Side-chain swaps in a nanobody against a chitin-binding domain

Target, a chitin-binding type-1 domain-containing protein from Sordariomycetidae: MFAYYLSSTILLLLPLGSLSAALPELLSPRAVSPNKTCGPSNSGYTCPADAACCSQYGYCGSTEPFCLTTANCQARYSNSSAACYAPRPGVSISIDGTCGNTGAGKNGYRCPGNATALSCCSAAGYCGTTSDHCDTGKGCQSGFGNCTGTRTSRDLFGVEVELSS

Starting nanobody: EVQLLESGGGLVQPGGSLRLSCAASGRILYIYDMAWFRQAPGKERELVSEITYDGRINYADSVKGRFTISRDNSKNTLYLQMNSLKPEDTAVYYCNAIPLFLRGGGMYWGQGTLVTVSS

Here is the predicted structure of the unmutated complex.
Amino acid sequence: MFAYYLSSTILLLLPLGSLSAALPELLSPRAVSPNKTCGPSNSGYTCPADAACCSQYGYCGSTEPFCLTTANCQARYSNSSAACYAPRPGVSISIDGTCGNTGAGKNGYRCPGNATALSCCSAAGYCGTTSDHCDTGKGCQSGFGNCTGTRTSRDLFGVEVELSS
Amino acid sequence: EVQLLESGGGLVQPGGSLRLSCAASGRILYIYDMAWFRQAPGKERELVSEITYDGRINYADSVKGRFTISRDNSKNTLYLQMNSLKPEDTAVYYCNAIPLFLRGGGMYWGQGTLVTVSS
């Protein structure tokens, strides 16, 4: 900890009382959290490798609500500066109800699939389950959610076969 | 406008078992992660266990092998089966959830349920 804390060359250049109180925070690595709390309200703890991301609420975790920059992941208090990351288009599950790459979909979120009422990504870029969200003919974004509708495939004889999802 | 309601706490002898439940209510479209935290008297709140929407689980070292977390996504309900309870497990247990709303997300806490492990 600790050679940084006691650098005599730094102490010789500054007033002893005020600088001594400041040096530990400027020169020391932050302690790794013993209890998976982190951030300025939690003694400045950083997160351990197995729960690398410091959430905006000061808790360490490894899932995307802790790690996404759009969830205000606190990189300064995470395991490393690279622990927080941007949403991965078509992969990251929506944390704000937006999805896709049209309309409100600026983060490329995917809707959570079979989880309740949010499975389809509308053309407007919102997760939901109404026909406005799910119908392929209304612009459902299939790369970012489930889509259903009256779309058909053709068999070898050109006869339309209705698909259901 | 999400409410988390814990239940199942109480007084139990060392070596006993309890099962905690946390029911989430309100206009909830999706809950991404759920967790149990606890706070013993005079101590900071600590993570006990967490479970993601897709079933990934993490436990604090002090409870591994004794506690089992689970969730029922169709009922928005979180459970904690606590076996082989010890006096050091005495705490208020809090439910924590990261629900999704149409206008964003957040982190929500229950009001807690007291677990006392004593002879």
């Amino acid at each position: 900890m600790f050679a940084y804390y006691l650098s005599s060359t730094i102490l010789l250049l500054l007033p002893l009382g005020s600088l001594s109180a400041a040096l530990p925070e400027l020169l020391s690595p932050r302690a790794v959290s013993p209890n998976k709390t982190c951030g300025p309200s939690n003694s400045g703890y950083t997160c351990p490798a197995d729960a690398a991301c410091c959430s905006q609420y000061g808790y360490c975790g490894s899932t995307e609500p802790f790690c996404l920059t759009t969830a205000n992941c606190q990189a300064r208090y995470s395991n490393s500066s690279a622990a927080c990351y941007a949403p991965r288009p078509g992969v990251s599950i929506s944390i704000d109800g937006t999805c896709g790459n049209t309309g409100a979909g600026k983060n490329g979120y995917r809707c959570p699939g079979n989880a309740t009422a949010l499975s389809c990504c509308s053309a407007a870029g919102y997760c939901g389950t109404t026909s406005d969200h799910c119908d392929t003919g209304k612009g459902c974004q299939s790369g970012f959610g489930n889509c259903t509708g009256t779309r058909t495939s053709r068999d070898l004889f050109g006869v339309e076969v209705e698909l259901s999802s | 406008e999400v409410q988390l309601l814990e239940s199942g706490g109480g007084l139990v002898q060392p070596g006993g078992s309890l099962r905690l439940s946390c029911a989430a209510s309100g206009r909830i479209l999706y809950i991404y992660d759920m967790a149990w935290f606890r706070q013993a008297p005079g101590k900071e709140r600590e993570l006990v266990s967490e479970i993601t929407y897709d079933g990934r689980i993490n436990y604090a070292d002090s409870v591994k092998g004794r506690f089992t977390i689970s969730r029922d996504n169709s009922k928005n309900t979180l459970y904690l089966q606590m076996n082989s309870l010890k006096p050091e497990d005495t705490a208020v247990y809090y439910c924590n959830a990261i629900p999704l709303f149409l206008r964003g997300g957040g982190m929500y806490w229950g009001q807690g349920t007291l677990v006392t492990v004593s002879s």

The site consists mostly of loops, including target Y57, T63 and I93 to G97, with Y59 on a strand and E64 to F66 in a helix. Numbering is sequential along each chain, and CDR1 to CDR3 are the binder's variable loops. Every complex is modeled, so structures and binding outcomes are predictions rather than measurements. Swaps are always in the binder and are made on the template, the best design so far.

Does binding rise after Y32K in CDR1, where the old contacts are unknown because the starting design has no reliable placement? No, it is predicted to fall. The variant cannot be placed reliably either, so contacts offer no explanation.

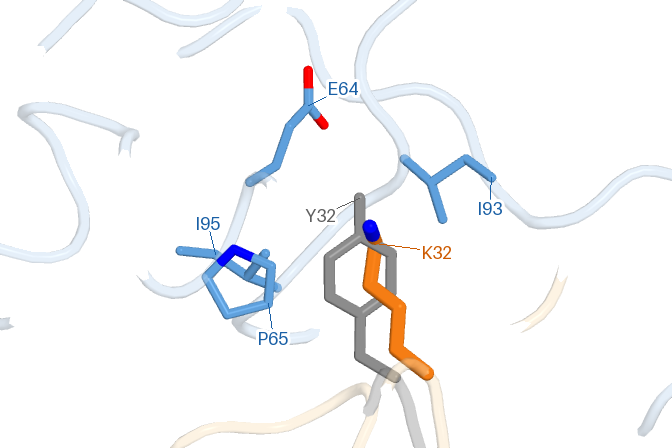
Y32K near target P65, I93 and I95, with the old side chain gray, the new one orange and target residues blue. These views use one predicted model apiece and draw its polar contacts as dashes; the text follows the consensus of the predictions, so the two can differ.

Does G105L, at a CDR3 glycine whose contacts are also unknown, reduce affinity? No, it raises predicted affinity and becomes the template. L105 lies against target P65 and I95, and its backbone hydrogen-bonds to target Y57. Leucine probably anchors the loop by covering a nonpolar patch that glycine cannot fill.

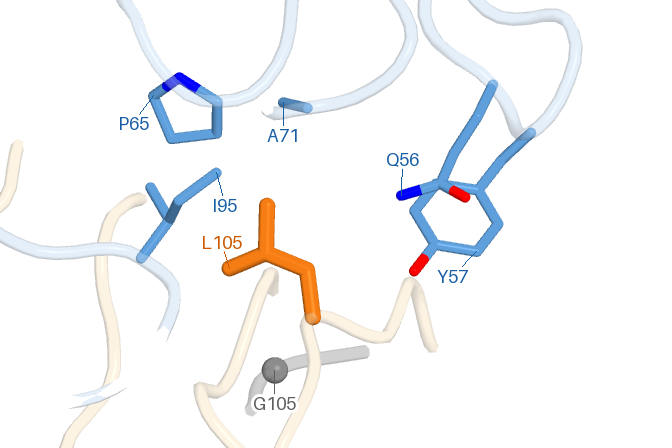
G105L with target Y57, P65 and I95.

Would N58K, at a CDR2 residue with no consistent target contact, outcompete the template? No, it is predicted to lose by a wide margin. The pose becomes uncertain, which the old contacts do not explain.

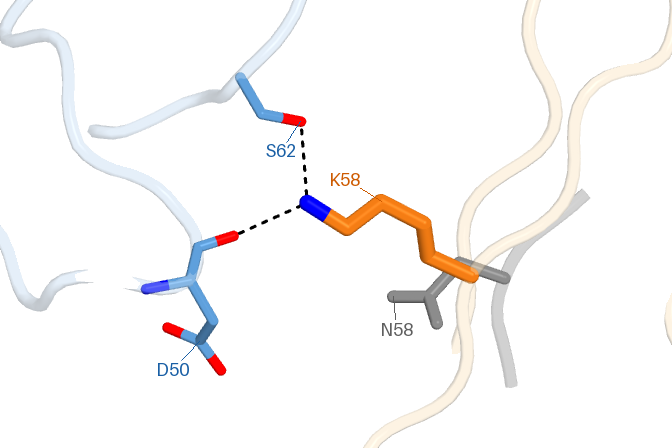
N58K with target D50 and S62.

Do Y30V and L105V qualify as an improvement, given that Y30 in CDR1 rests on target P112 and L105 on target P65 and I95? They don't; predicted binding drops sharply. No dependable pose remains. Valine may be too short at either position.

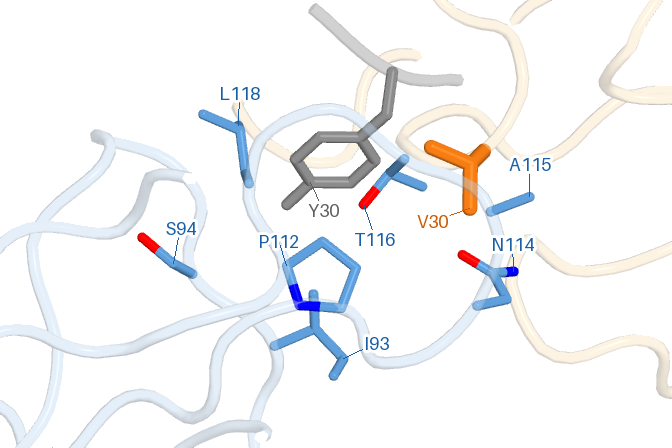
Y30V, overlaid on the template's pose, with target I93, P112 and L118.

Does the binder hold on as well after D33R and Y53N, when D33 in CDR1 hydrogen-bonds to target T63 and Y53 in CDR2 contacts target I93? No, its predicted hold is much weaker. The model cannot settle on a placement. Arginine's length and opposite charge could disrupt the bond, or asparagine could leave I93 uncovered.

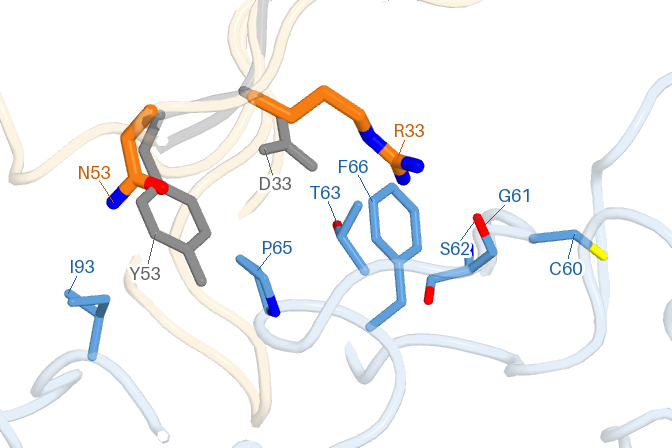
D33R and Y53N, overlaid on the template's pose, with target T63 and I93.

Do Y32L and L105E make the binder stickier? Y32 contacts target P65, I93 and I95 and hydrogen-bonds to the target backbone from I93 to I95, while L105 shares P65 and I95. The variant is predicted to be far less sticky, with no trustworthy pose. Leucine lacks tyrosine's hydroxyl and glutamate brings charge to a greasy patch, so either could be responsible.

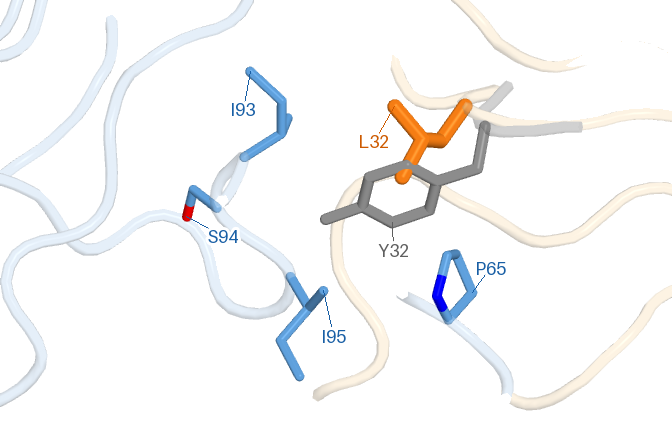
Y32L with target P65, I93, S94 and I95.

Does binding rise after Y30F and P99A, where Y30 touches target P112 and P99 in CDR3 has no lasting contact? Yes, predicted binding rises greatly, and both swaps enter the template. F30 reaches target I93, P112 and A115, while A99 stays clear. Binder F37 and R103 gain contacts with target Y59 and Y126, though binder Y32 loses its bond to the target I93 backbone. Phenylalanine may suit the nonpolar surroundings, or alanine may relax CDR3; their effects cannot be separated.

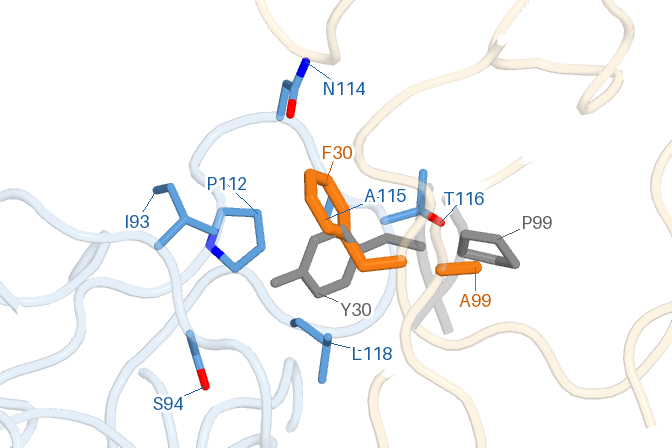
Y30F and P99A with target I93, P112 and A115.

Do L105G and M107G reduce affinity, with L105 covering target P65 and I95 and M107 in CDR3 lying against target Y57 and Y59? Yes, the predicted loss is large. No pose is convincing, probably because the glycines remove nonpolar contact and loosen the loop.

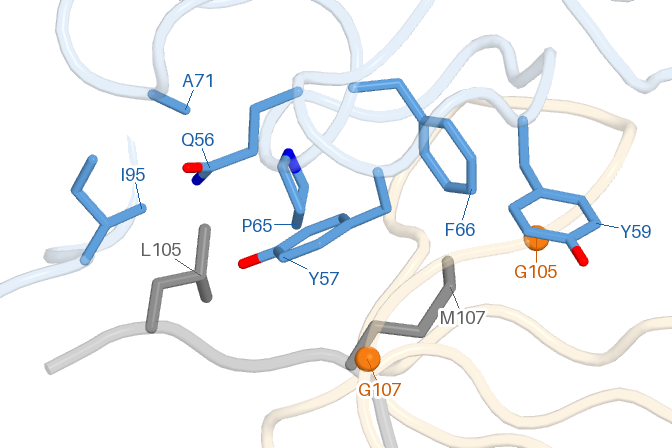
L105G and M107G, overlaid on the template's pose, with target Y57, Y59, P65 and I95.

Would Y32K outcompete this template, in which Y32 contacts target P65, I93 and I95 and hydrogen-bonds to the target S94 backbone? No, it is expected to lose badly. The placement turns unreliable. This lone swap suggests that a flexible, charged chain cannot stand in for the ring and its hydroxyl.

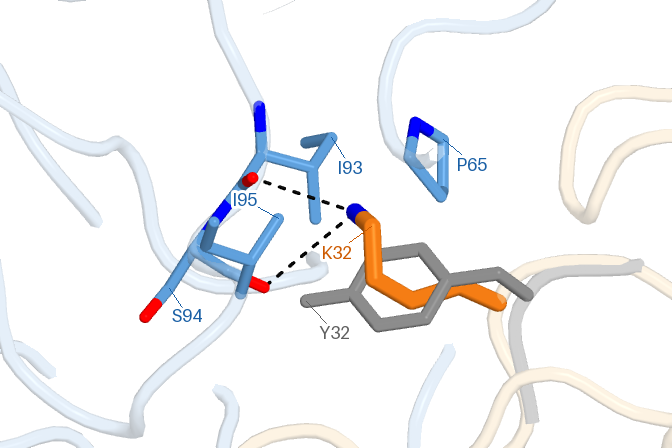
Y32K with target P65, I93, S94 and I95.

Do the CDR3 swaps L100Y and G106W count as a gain, given that L100 touches target I95 and D96 and the G106 backbone hydrogen-bonds to target Y57? They don't; computed binding falls steeply. Y100 keeps the old contacts and adds target L118 and a bond to the target D96 backbone, but W106 makes no consistent contact. Binder Y53 and R103 also lose target I93 and Y126. Tryptophan may distort the loop, though Y100 could share the blame.

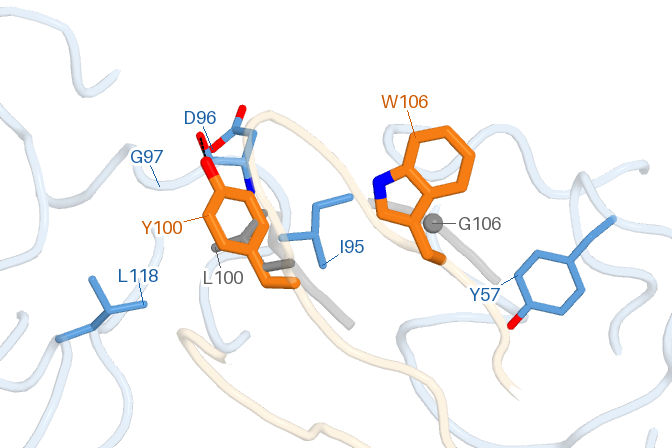
L100Y and G106W with target Y57, I95, D96 and L118.

Does the binder hold on as well with D33L and L100W, when D33 bonds to target T63 and L100 touches target I95 and D96? No, it is predicted to hold less well. L33 meets target F66 instead, and W100 moves to target S94, G97, P112 and L118, bonding to the S94 backbone. Binder E44 gains bonds to target S43 and Y45, but binder G106 loses its bond to target Y57, and binder R103 leaves target Y126. The new contacts apparently fail to repay the lost ones.

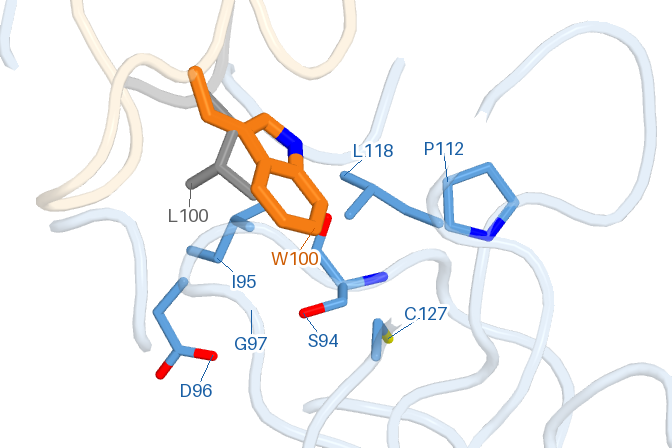
L100W with target S94, G97, P112 and L118.

Do F30Y and L105G make the binder stickier, where F30 contacts target I93, P112 and A115, and L105 target P65 and I95? No, it is far less sticky in the prediction. The pose shifts: Y30 only grazes target N114, G105 only brushes target Y57, and binder Y32 loses target I95. Both swaps undo parts of earlier gains and probably weaken the nonpolar fit.

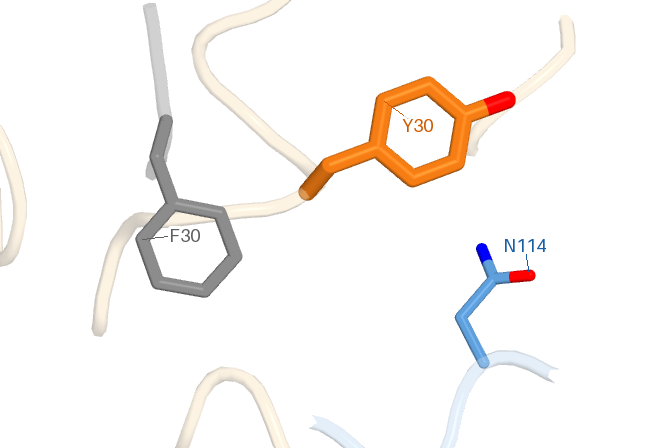
F30Y near target N114, with the old binder overlaid on the new pose.

Does binding rise after R56L and L105E, given that R56 in CDR2 lightly touches target S62 and T63 while L105 covers target P65 and I95? No, it is predicted to fall a long way. The pose is again uncertain. Burying glutamate is a likely cost, although R56L may contribute.

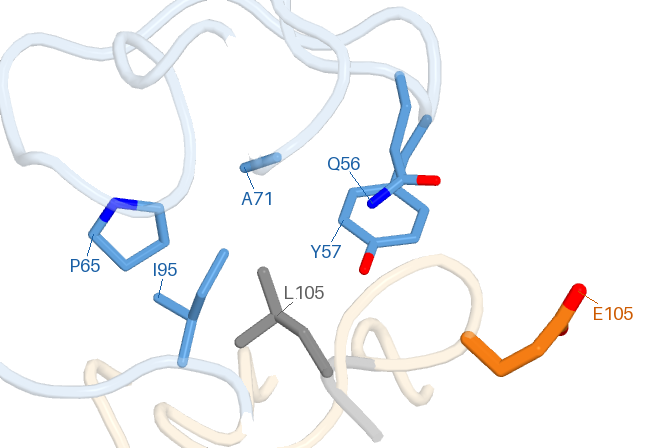
L105E, overlaid on the template's pose, with target Y57, P65 and I95.

Do L105G and M107P, which replace side chains touching target P65 and I95, and target Y57 and Y59, respectively, reduce affinity? Yes, predicted affinity is much lower. The binder adopts another pose, with neither new residue in regular contact. Both nonpolar contacts are gone, and proline may also bend the loop unfavorably.

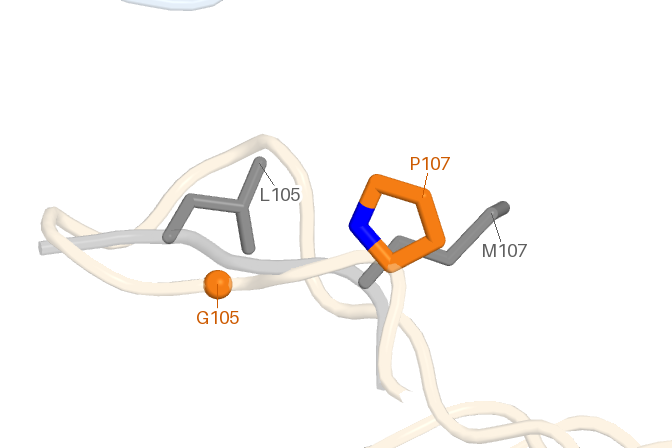
L105G and M107P, with the old binder overlaid on the new pose and no target residue near enough to draw.

Would N58K with L102P in CDR3, both at positions without consistent target contact, outcompete the template? Yes, it is predicted to win, and both swaps are carried forward. K58 hydrogen-bonds to the target D50 backbone despite lying near the like charge of target K36, while P102 stays off the target. Binder Y53 gains a bond to target E64, and binder R103 loses target Y126. Proline might stiffen CDR3 helpfully. Since N58K alone did badly on an earlier template, any benefit from it seems to depend on the other swaps.

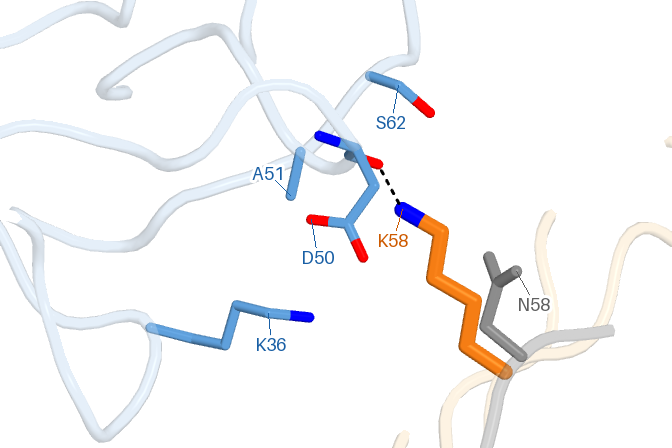
N58K with target K36 and D50.

Do Y32S and G106F qualify as an improvement, when Y32 contacts target P65 and I93 to I95, bonding to the S94 backbone, and the G106 backbone bonds to target Y57? They don't; predicted binding drops heavily. No credible pose emerges. Serine is probably too short to replace tyrosine, and phenylalanine may not fit where glycine does.

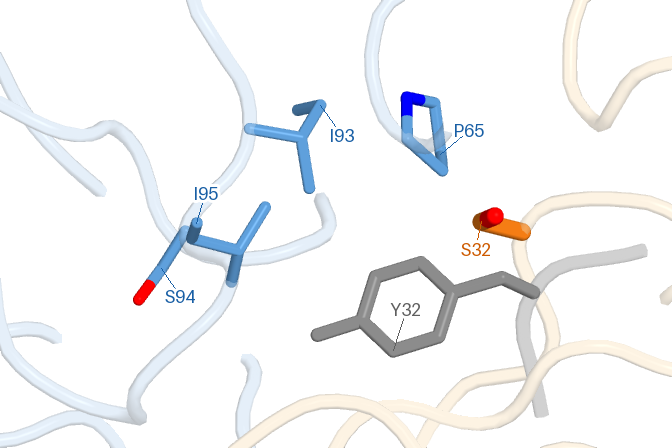
Y32S with target P65, I93, S94 and I95.

Does the binder hold on as well after Y53W, where Y53 touches target T63, E64 and I93 and hydrogen-bonds to E64? Yes, about as well in the model, and the template is unchanged. W53 keeps I93 and trades the rest for target P112, while binder F30 gains target L118. Added nonpolar contact may offset the lost bond.

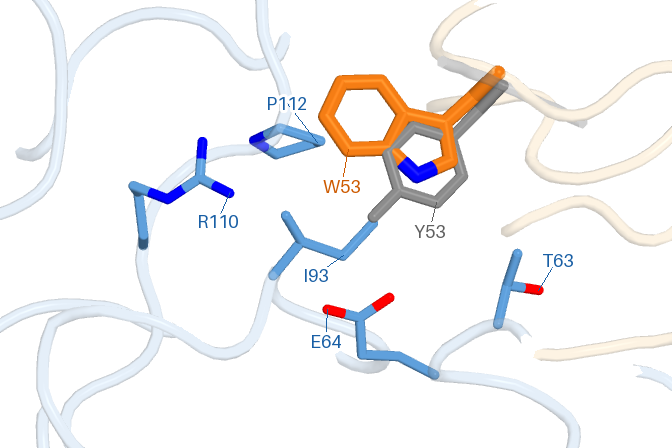
Y53W with target T63, E64, I93 and P112.

The best design carries Y30F, N58K, P99A, L102P and G105L, and is predicted to bind far better than the start, with a well-defined interface.

Final nanobody: EVQLLESGGGLVQPGGSLRLSCAASGRILFIYDMAWFRQAPGKERELVSEITYDGRIKYADSVKGRFTISRDNSKNTLYLQMNSLKPEDTAVYYCNAIALFPRGLGMYWGQGTLVTVSS

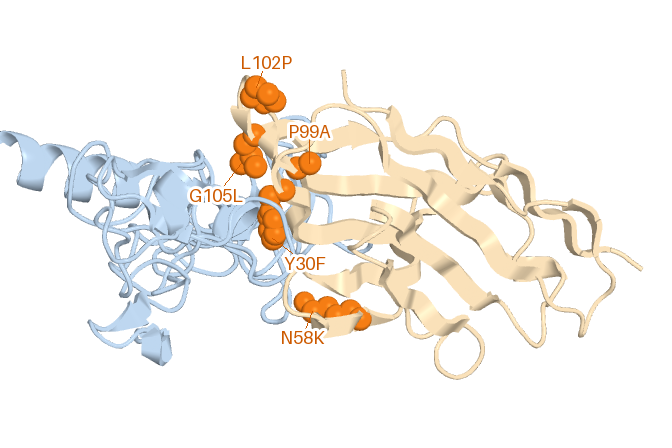
The final complex, with the target pale blue, the binder pale orange and the changed side chains as orange spheres.

What does this target want from a binder? The predictions favor nonpolar cover for target P65, I93 and I95, with tyrosine at binder position 32 also bonding to the target S94 backbone and leucine at 105. These two positions have support from single swaps. The predictions also favor the binder's F30 against target P112, L100 against target I95, and M107, helped by framework F37 and W109, at target Y59. Binder position 53 accepts tyrosine or tryptophan. The favored polar links run from binder D33 to target T63 and from the backbone of binder L105 and G106 to target Y57. Binder K58, A99 and P102 help only as members of pairs, as far as is known.

The predictions argue against charged or shorter side chains at binder positions 32 and 105, glycine or proline at 107, and large rings at 100 or 106, although most of that evidence comes from paired swaps.